Designing an antibody Fv against a Bacillus DUF3219 protein

The target is a DUF3219 family protein from Bacillus, possibly a single domain of it. Its site combines several strands with one face of a helix, mixing hydrophobic and charged side chains. The structures and outcomes described here are all computed predictions, and none has been checked at the bench.

Target sequence: MERELINVYLFKTGEAYPISIKHMTFSDFKTFHQYIEQYGLNYDVPDSDEREKYTIKEVDFTLVKKDVKTKVFEVYMTFKKRE

Starting antibody: VH: QVQLQQSGADLVRPGASVKLSCTASGFTLTDYVMHWVKQRPEQGLEWIGRIQPIDGDTKYAPKFQDKATLTADTSSNTAYLQLSSLTSEDTAVYYCGRESLGISWGQGTTLTVSS VL: DIVMTQSQKLMSTSVGDRVSITCKASQIVNFDVAWYQQKPGQSPKPLIYLAQMRDTGVPDRFTGSGSGTDFTLTINNVQSDDLADYFCLQDLNSTVTFGAGTKLELK

Structure prediction before any mutation:
């Protein structure tokens, strides 16, 4: 039985370091992606009721490991501020 | 449906060892990272460590490095927490947890260490 | 070790109110914070993960916010069934630490 595992790296556009790194199954990634598509990635604005929303700009998959039972992908998700 | 069934309550003597079990149903253990935590009323929740059942890789909190051993048996879809050299400080509820996007916990195992 | 601090140990509220429970990390933990509800004799129930993502079946009156070091669980329109302990945790870099919890009770 072949499994697909994902190392997800979340980036704001123009930043060199990820804002988060998560490890999940491909099924979990689909759930995460669907949630972000619906609600965005949200940040509180200091001293305000306002929240800044970020949307997905780019999603890139790279296969980084494969053995008899397992594929491991790296996924780079880049986010931009919603206008 | 996804379930974690933990072994039943146990009463043990100081100085002994115990092995607590956590059996997964509705998912394959090797697809996930498994965590163990300890809960005492006055101390709250403490992370013991985690295991990757696919390759047996473990990581422990420093406090539990010499106390706990995490193992997994992929053929029985079961994770284990072994606690050694038991003292009254080990009396607690122990939870196993499956890490997906968040951690989902089993029902807990109450361990009582008493003379 | 990353310390998660919940400065409010006990909060009293009324049905219908809005309550905000805070959690502060001693280091930047990005979005790697989850919120849990626990009632006596029960295992912790997940509410929010990745700081803002509701678990399946969690009512939308529960919302999570924050990033970096300061995180908030907000309960809108509090119900009597919401009386419980609430705690945060961080899971950055394959390690987990917990807040001490905030008990929510009715006035």
């Amino acid at each position: 039985m072949e499994r697909e595992l994902i190392n997800v790296y979340l980036f704001k556009t123009g930043e060199a370091y990820p804002i988060s790194i998560k490890h999940m199954t491909f099924s979990d990634f689909k759930t995460f992606h669907q949630y972000i598509e619906q609600y965005g990635l949200n940040y509180d604005v200091p001293d305000s009721d306002e929240r800044e929303k970020y949307t997905i700009k780019e999603v890139d998959f790279t296969l980084v490991k494969k053995d008899v039972k397992t594929k491991v992908f790296e996924v780079y998700m880049t986010f931009k501020k919603r206008e | 449906q996804v379930q974690l069934q933990q072994s039943g309550a146990d009463l043990v003597r100081p100085g002994a060892s115990v092995k607590l079990s956590c059996t997964a149903s509705g998912f394959t253990l090797t697809d996930y990272v498994m965590h163990w935590v300890k809960q005492r009323p006055e101390q709250g929740l403490e992370w013991i460590g985690r295991i990757q059942p696919i390759d047996g890789d473990t990581k422990y909190a420093p406090k539990f490095q010499d106390k706990a051993t995490l193992t997994a048996d992929t053929s029985s879809n079961t994770a284990y927490l072994q606690l050694s050299s038991l003292t009254s400080e080990d009396t607690a509820v122990y939870y196993c947890g499956r890490e997906s996007l968040g951690i989902s916990w089993g029902q807990g195992t109450t361990l009582t260490v008493s003379s | 070790d990353i310390v998660m601090t919940q400065s409010q140990k006990l909060m009293s509220t009324s049905v219908g109110d809005r309550v905000s429970i805070t959690c502060k990390a001693s280091q930047i933990v990005n979005f790697d914070v989850a919120w849990y509800q626990q009632k006596p004799g029960q295992s912790p129930k997940p509410l929010i993960y990745l700081a803002q993502m509701r678990d399946t079946g969690v009512p939308d009156r529960f919302t999570g916010s924050g990033s970096g070091t300061d995180f908030t669980l907000t309960i809108n329109n509090v119900q009597s069934d919401d009386l419980a302990d609430y705690f945060c945790l961080q899971d950055l870099n394959s390690t987990v630490t917990f807040g001490a919890g905030t008990k929510l009770e009715l006035k």

Numbering runs sequentially along each chain, and antibody residues are marked heavy-chain or light-chain. At the start, heavy-chain D31 pairs with target R3, heavy-chain S100 hydrogen-bonds to target D28, and heavy-chain L101 rests against the helix. Light-chain D32 and D91 flank target K22, while CDR-L1 and CDR-L2 spread over target I19, F32, Y35 and L41 to Y43.

The first trial combines heavy-chain E99D with light-chain F31I, and computed binding goes up. In CDR-L1, the phenylalanine lay against target I19, L41 and Y43; isoleucine keeps I19 and Y43 and trades L41 for S20. Light-chain D32 settles against S20 too, although light-chain N30 loses its hydrogen bond to the I19 backbone. In CDR-H3, the glutamate had no stable contact and the aspartate only grazes target H23. A compact side chain may suit the strand better, but the two mutations cannot be credited separately. Both pass into the current lead.

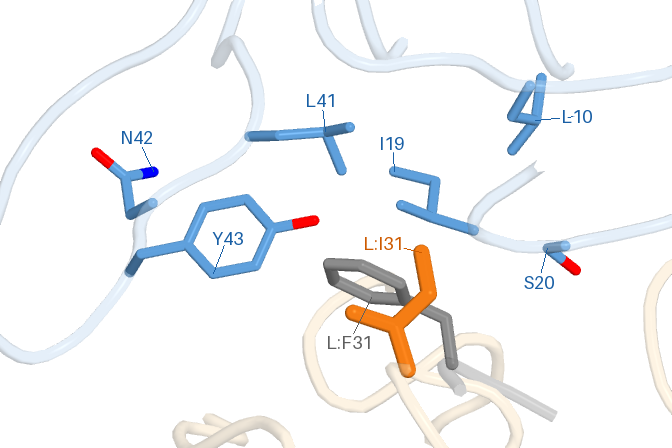
Light-chain F31I near target I19, S20, L41 and Y43, with the old side chain gray, the new one orange and target residues blue. Only one of the repeated predictions is pictured each time, with dashes for its possible hydrogen bonds; the text goes by what most predictions agree on, which may be fewer bonds.

With light-chain L50T, the design ranks lower. This CDR-L2 leucine sits against target K22 and F32. The variant cannot be placed reliably, so its contacts are unknown, but a shorter, more polar threonine would plausibly cover the lysine's aliphatic stem and the aromatic ring less well.

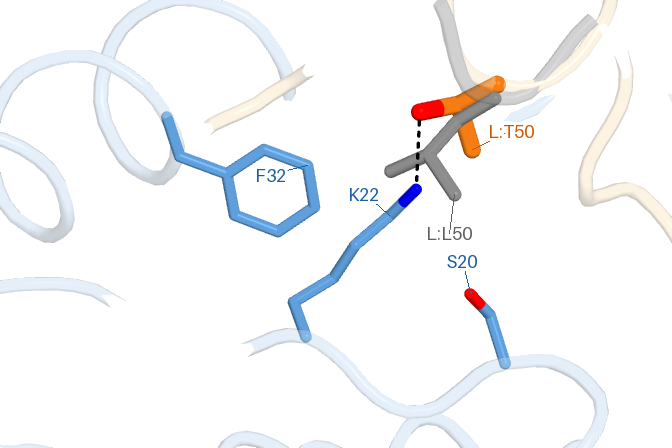
Light-chain L50T beside target S20, K22 and F32.

The next trial pairs light-chain L50Y with light-chain M53E, and predicted affinity is much lower. Again the binding pose is uncertain. The methionine normally lies against target F32 and Y35, a poor setting for a carboxylate, and tyrosine may be too bulky for the leucine's place by K22 and F32. Either or both could be responsible.

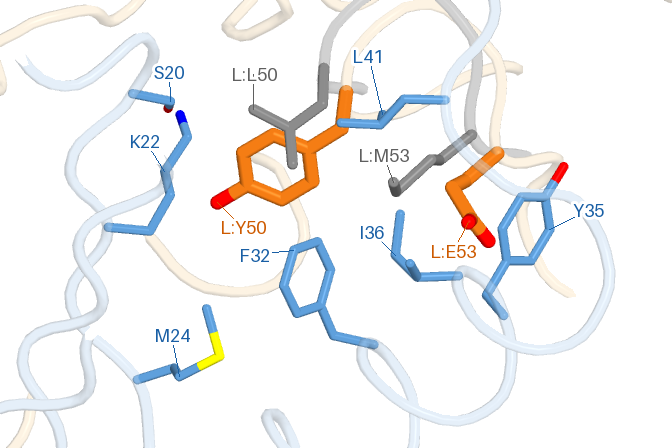
Light-chain L50Y and M53E, overlaid on the earlier design's pose, near target K22, F32 and Y35.

Light-chain L92Q, in CDR-L3, improves the modelled interface. Neither leucine nor glutamine makes a lasting contact with the target, so the contacts do not explain the gain. The glutamine joins the current lead.

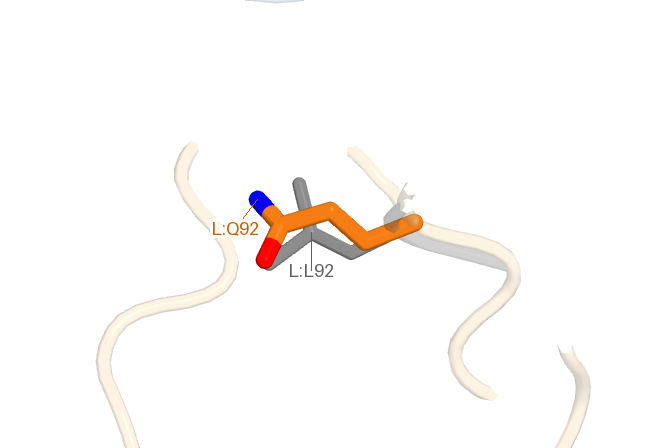
Light-chain L92Q, with no target residue near enough to be drawn.

Light-chain S94R leaves computed binding essentially unchanged. Serine only brushes target H23, whereas the longer arginine lies against it. That extra contact from CDR-L3 seems to add little, and serine stays.

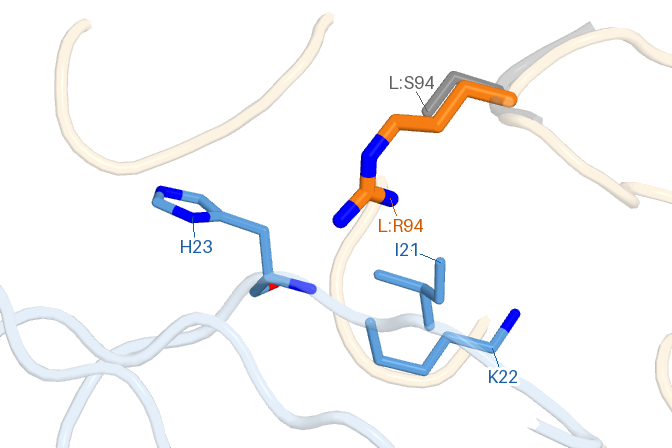
Light-chain S94R beside target I21, K22 and H23.

For light-chain L50W, the modelled interface deteriorates sharply. Tryptophan keeps the leucine's contacts with target K22 and F32 and reaches M24 as well. However, heavy-chain L101 shifts from target F32 to T31, heavy-chain Y32 loses a hydrogen bond it has been making to target D28, and light-chain I31 leaves target I19. The large ring probably displaces its neighbours. With threonine also falling short, this spot appears to suit a medium-sized hydrophobic residue.

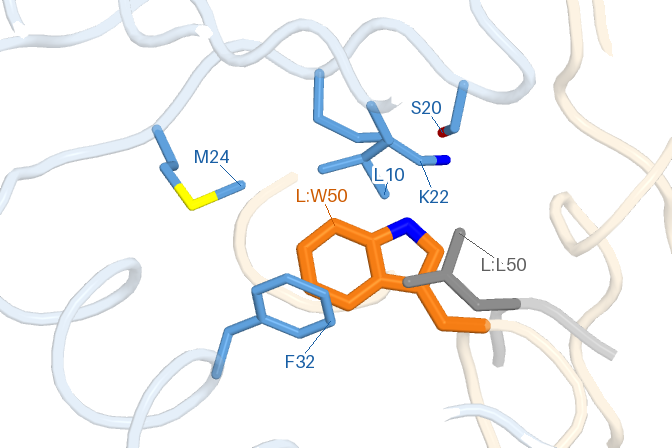
Light-chain L50W among target K22, M24 and F32.

Heavy-chain I54V together with the reversion light-chain I31F ranks far lower. In CDR-H2, valine gives up the isoleucine's marginal contact with target R3 and L5. The phenylalanine touches target N42 and Y43 but leaves I19 and S20, and light-chain D32 loses its packing against S20, though light-chain N30 regains its backbone hydrogen bond to I19. This fits a preference for isoleucine at light-chain 31 without isolating it.

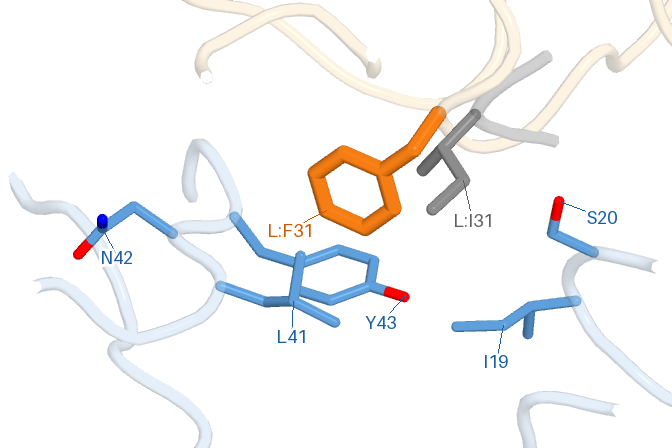
Light-chain I31F near target I19, S20, N42 and Y43.

Computed binding goes down with light-chain D32L. The CDR-L1 aspartate hydrogen-bonds to target S20, which a leucine side chain cannot do; it leans against K22 instead. Heavy-chain D99 picks up a salt bridge to K22, but heavy-chain D31, Y32 and L101 lose contacts with target T25, D28 and F32, respectively. A small acidic group seems the better match beside a serine and a lysine.

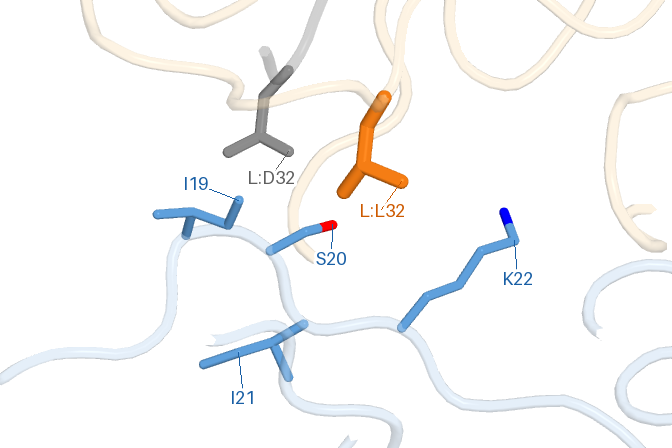
Light-chain D32L beside target S20 and K22.

Light-chain A51F gives a higher predicted affinity. Alanine has no steady partner, whereas phenylalanine extends from CDR-L2 to target N42 and Y43. Light-chain N30 now touches and hydrogen-bonds to Y43, and light-chain Q52 gains a hydrogen bond to target Y35 while dropping one to N42. Light-chain I31 and D32 give up packing against target I19 and S20, respectively. The ring likely covers unused surface and helps organise the loops around Y43, and it is carried into the current lead.

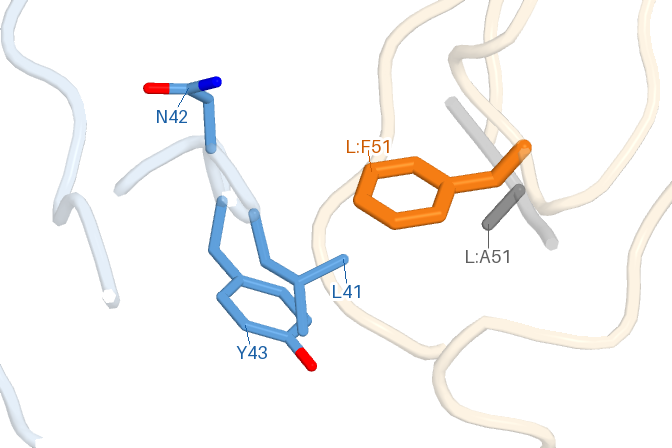
Light-chain A51F beside target L41, N42 and Y43.

Light-chain F51Y adds just a hydroxyl, and computed binding falls steeply. Tyrosine stays against target N42 and hydrogen-bonds to its backbone, but it loses Y43, as does light-chain N30. Satisfying the hydroxyl may pull the ring away from a more valuable contact.

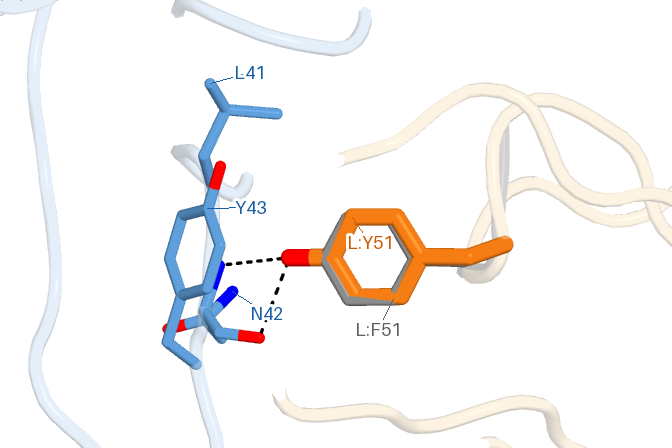
Light-chain F51Y next to target L41, N42 and Y43.

When light-chain I31L and N93L are introduced together, the design ranks lower. Leucine 31 keeps target S20 and reaches I19 and L41, but abandons Y43. In CDR-L3, leucine 93 meets target I21 where asparagine had no stable contact, and heavy-chain V33 gains target H23. Meanwhile light-chain N30 lets go of Y43 and heavy-chain S100 loses its hydrogen bond to D28. The new hydrophobic contacts apparently do not repay these losses, though neither mutation can be singled out.

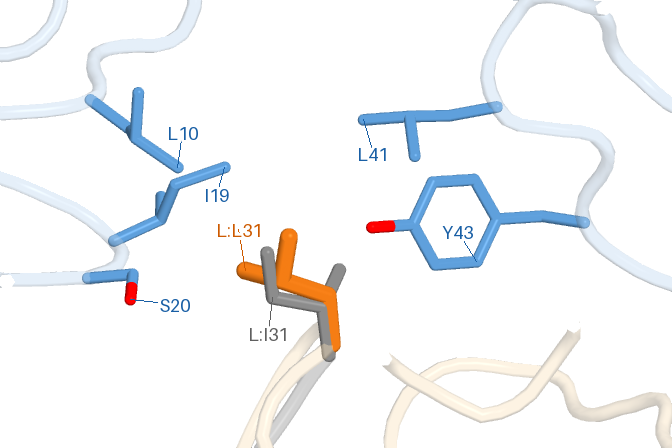
Light-chain I31L among target I19, S20, L41 and Y43.

With light-chain F51V, predicted affinity is far lower. Valine seems too short to replace the ring against target N42 and Y43, and light-chain N30 again loses Y43. In the framework, light-chain G66 loses a backbone hydrogen bond with target D44, and a new one from light-chain S67 evidently does not compensate.

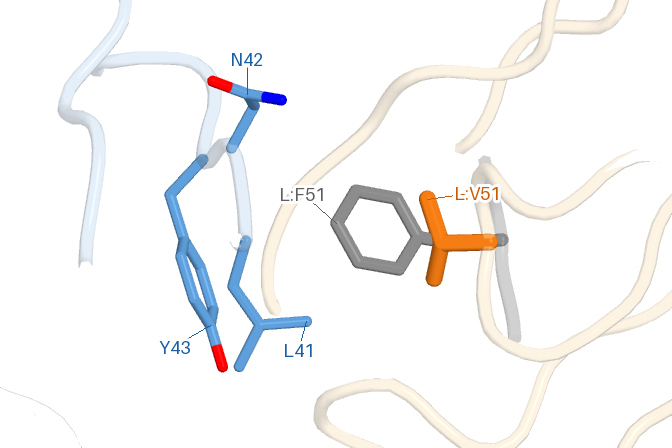
Light-chain F51V near target L41, N42 and Y43.

Heavy-chain T28F plus heavy-chain I54V ranks about level with the current lead, and neither is kept. In CDR-H1, phenylalanine lies against target R3, which threonine only skims, while the valine loses a faint contact with target L5. Unless the effects cancel, I54V is fairly harmless, which points to light-chain I31F as the likelier cause of the earlier drop.

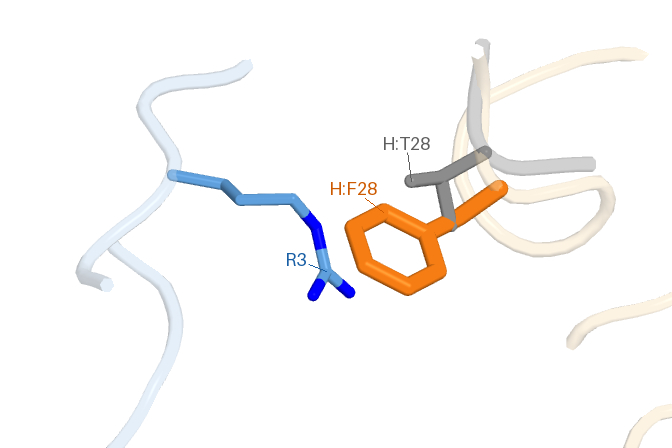
Heavy-chain T28F beside target R3.

Combining heavy-chain S100R with light-chain F51T makes the modelled interface deteriorate markedly. Arginine replaces the serine's hydrogen bond to target D28 with a salt bridge, a reasonable match in charge. Threonine, however, holds neither target N42 nor Y43, and light-chain N30 and Q52 lose contacts with Y43 and Y35, despite renewed CDR-L1 packing at I19 and S20. Removing the ring could account for the drop, so the arginine's own effect is unknown.

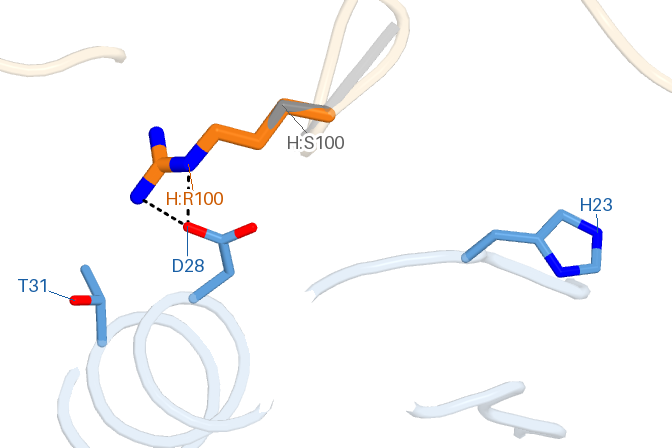
Heavy-chain S100R near target H23, D28 and T31.

Heavy-chain Y32A with light-chain F51I sends computed binding far down. Alanine loses the tyrosine's contact with target T25, and neighbouring heavy-chain D31 loses T25 as well. Isoleucine only grazes target Y43, and light-chain N30 releases it, although light-chain I31, Q52 and S67 gain some packing. Removing either ring may contribute.

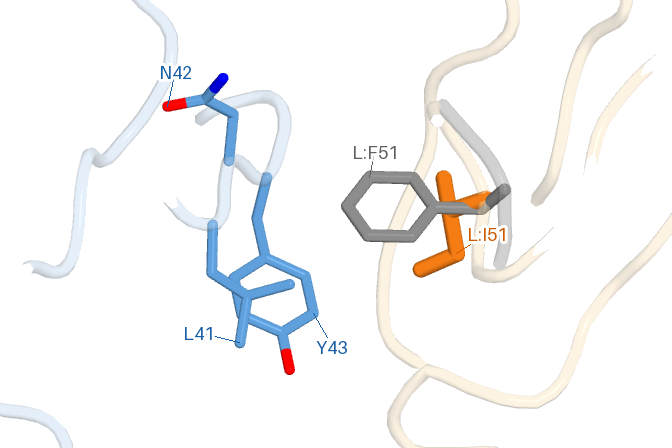
Light-chain F51I near target L41, N42 and Y43.

The best design overall carries heavy-chain E99D and light-chain F31I, A51F and L92Q. It ranks far higher than the starting antibody, and its interface is predicted with confidence.

Final antibody: VH: QVQLQQSGADLVRPGASVKLSCTASGFTLTDYVMHWVKQRPEQGLEWIGRIQPIDGDTKYAPKFQDKATLTADTSSNTAYLQLSSLTSEDTAVYYCGRDSLGISWGQGTTLTVSS VL: DIVMTQSQKLMSTSVGDRVSITCKASQIVNIDVAWYQQKPGQSPKPLIYLFQMRDTGVPDRFTGSGSGTDFTLTINNVQSDDLADYFCLQDQNSTVTFGAGTKLELK

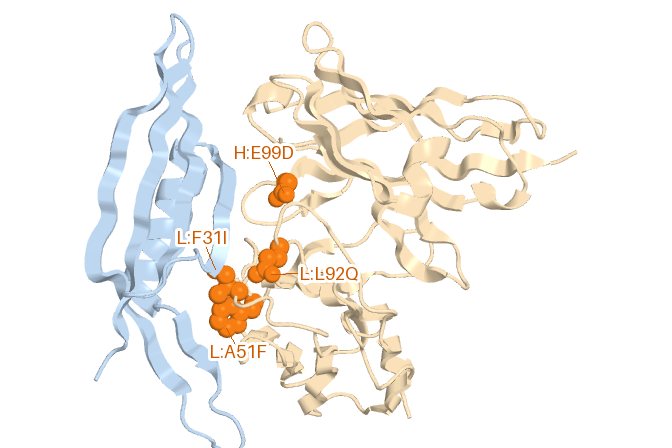
The whole final complex, with the target pale blue, the antibody pale orange and side chains that differ from the start as orange spheres.

For this target, the predictions favor a binder that holds Y43, with phenylalanine at light-chain 51, probably isoleucine at light-chain 31, and a hydrogen bond from light-chain N30. They favor leucine at light-chain 50 against target F32, and an aspartate at light-chain 32 by target S20 and K22. Glutamine is preferred over leucine at light-chain 92, for no evident reason.

The modelled interface also rests on residues never varied alone. Light-chain D91 pairs with K22, light-chain Q52 bonds to Y35 and the G40 and N42 backbone, and light-chain G66 bonds to D44. Hydrophobic light-chain M53 and heavy-chain L101 cover the helix, while heavy-chain D31, Y32 and S100 meet R3, T25 and D28.

The predictions argue against tyrosine or small branched residues at light-chain 51, threonine or large aromatics at light-chain 50, and leucine at light-chain 32. Extra contact at H23 or R3 brings no clear predicted benefit, and new contacts that come at the cost of Y43 are best avoided.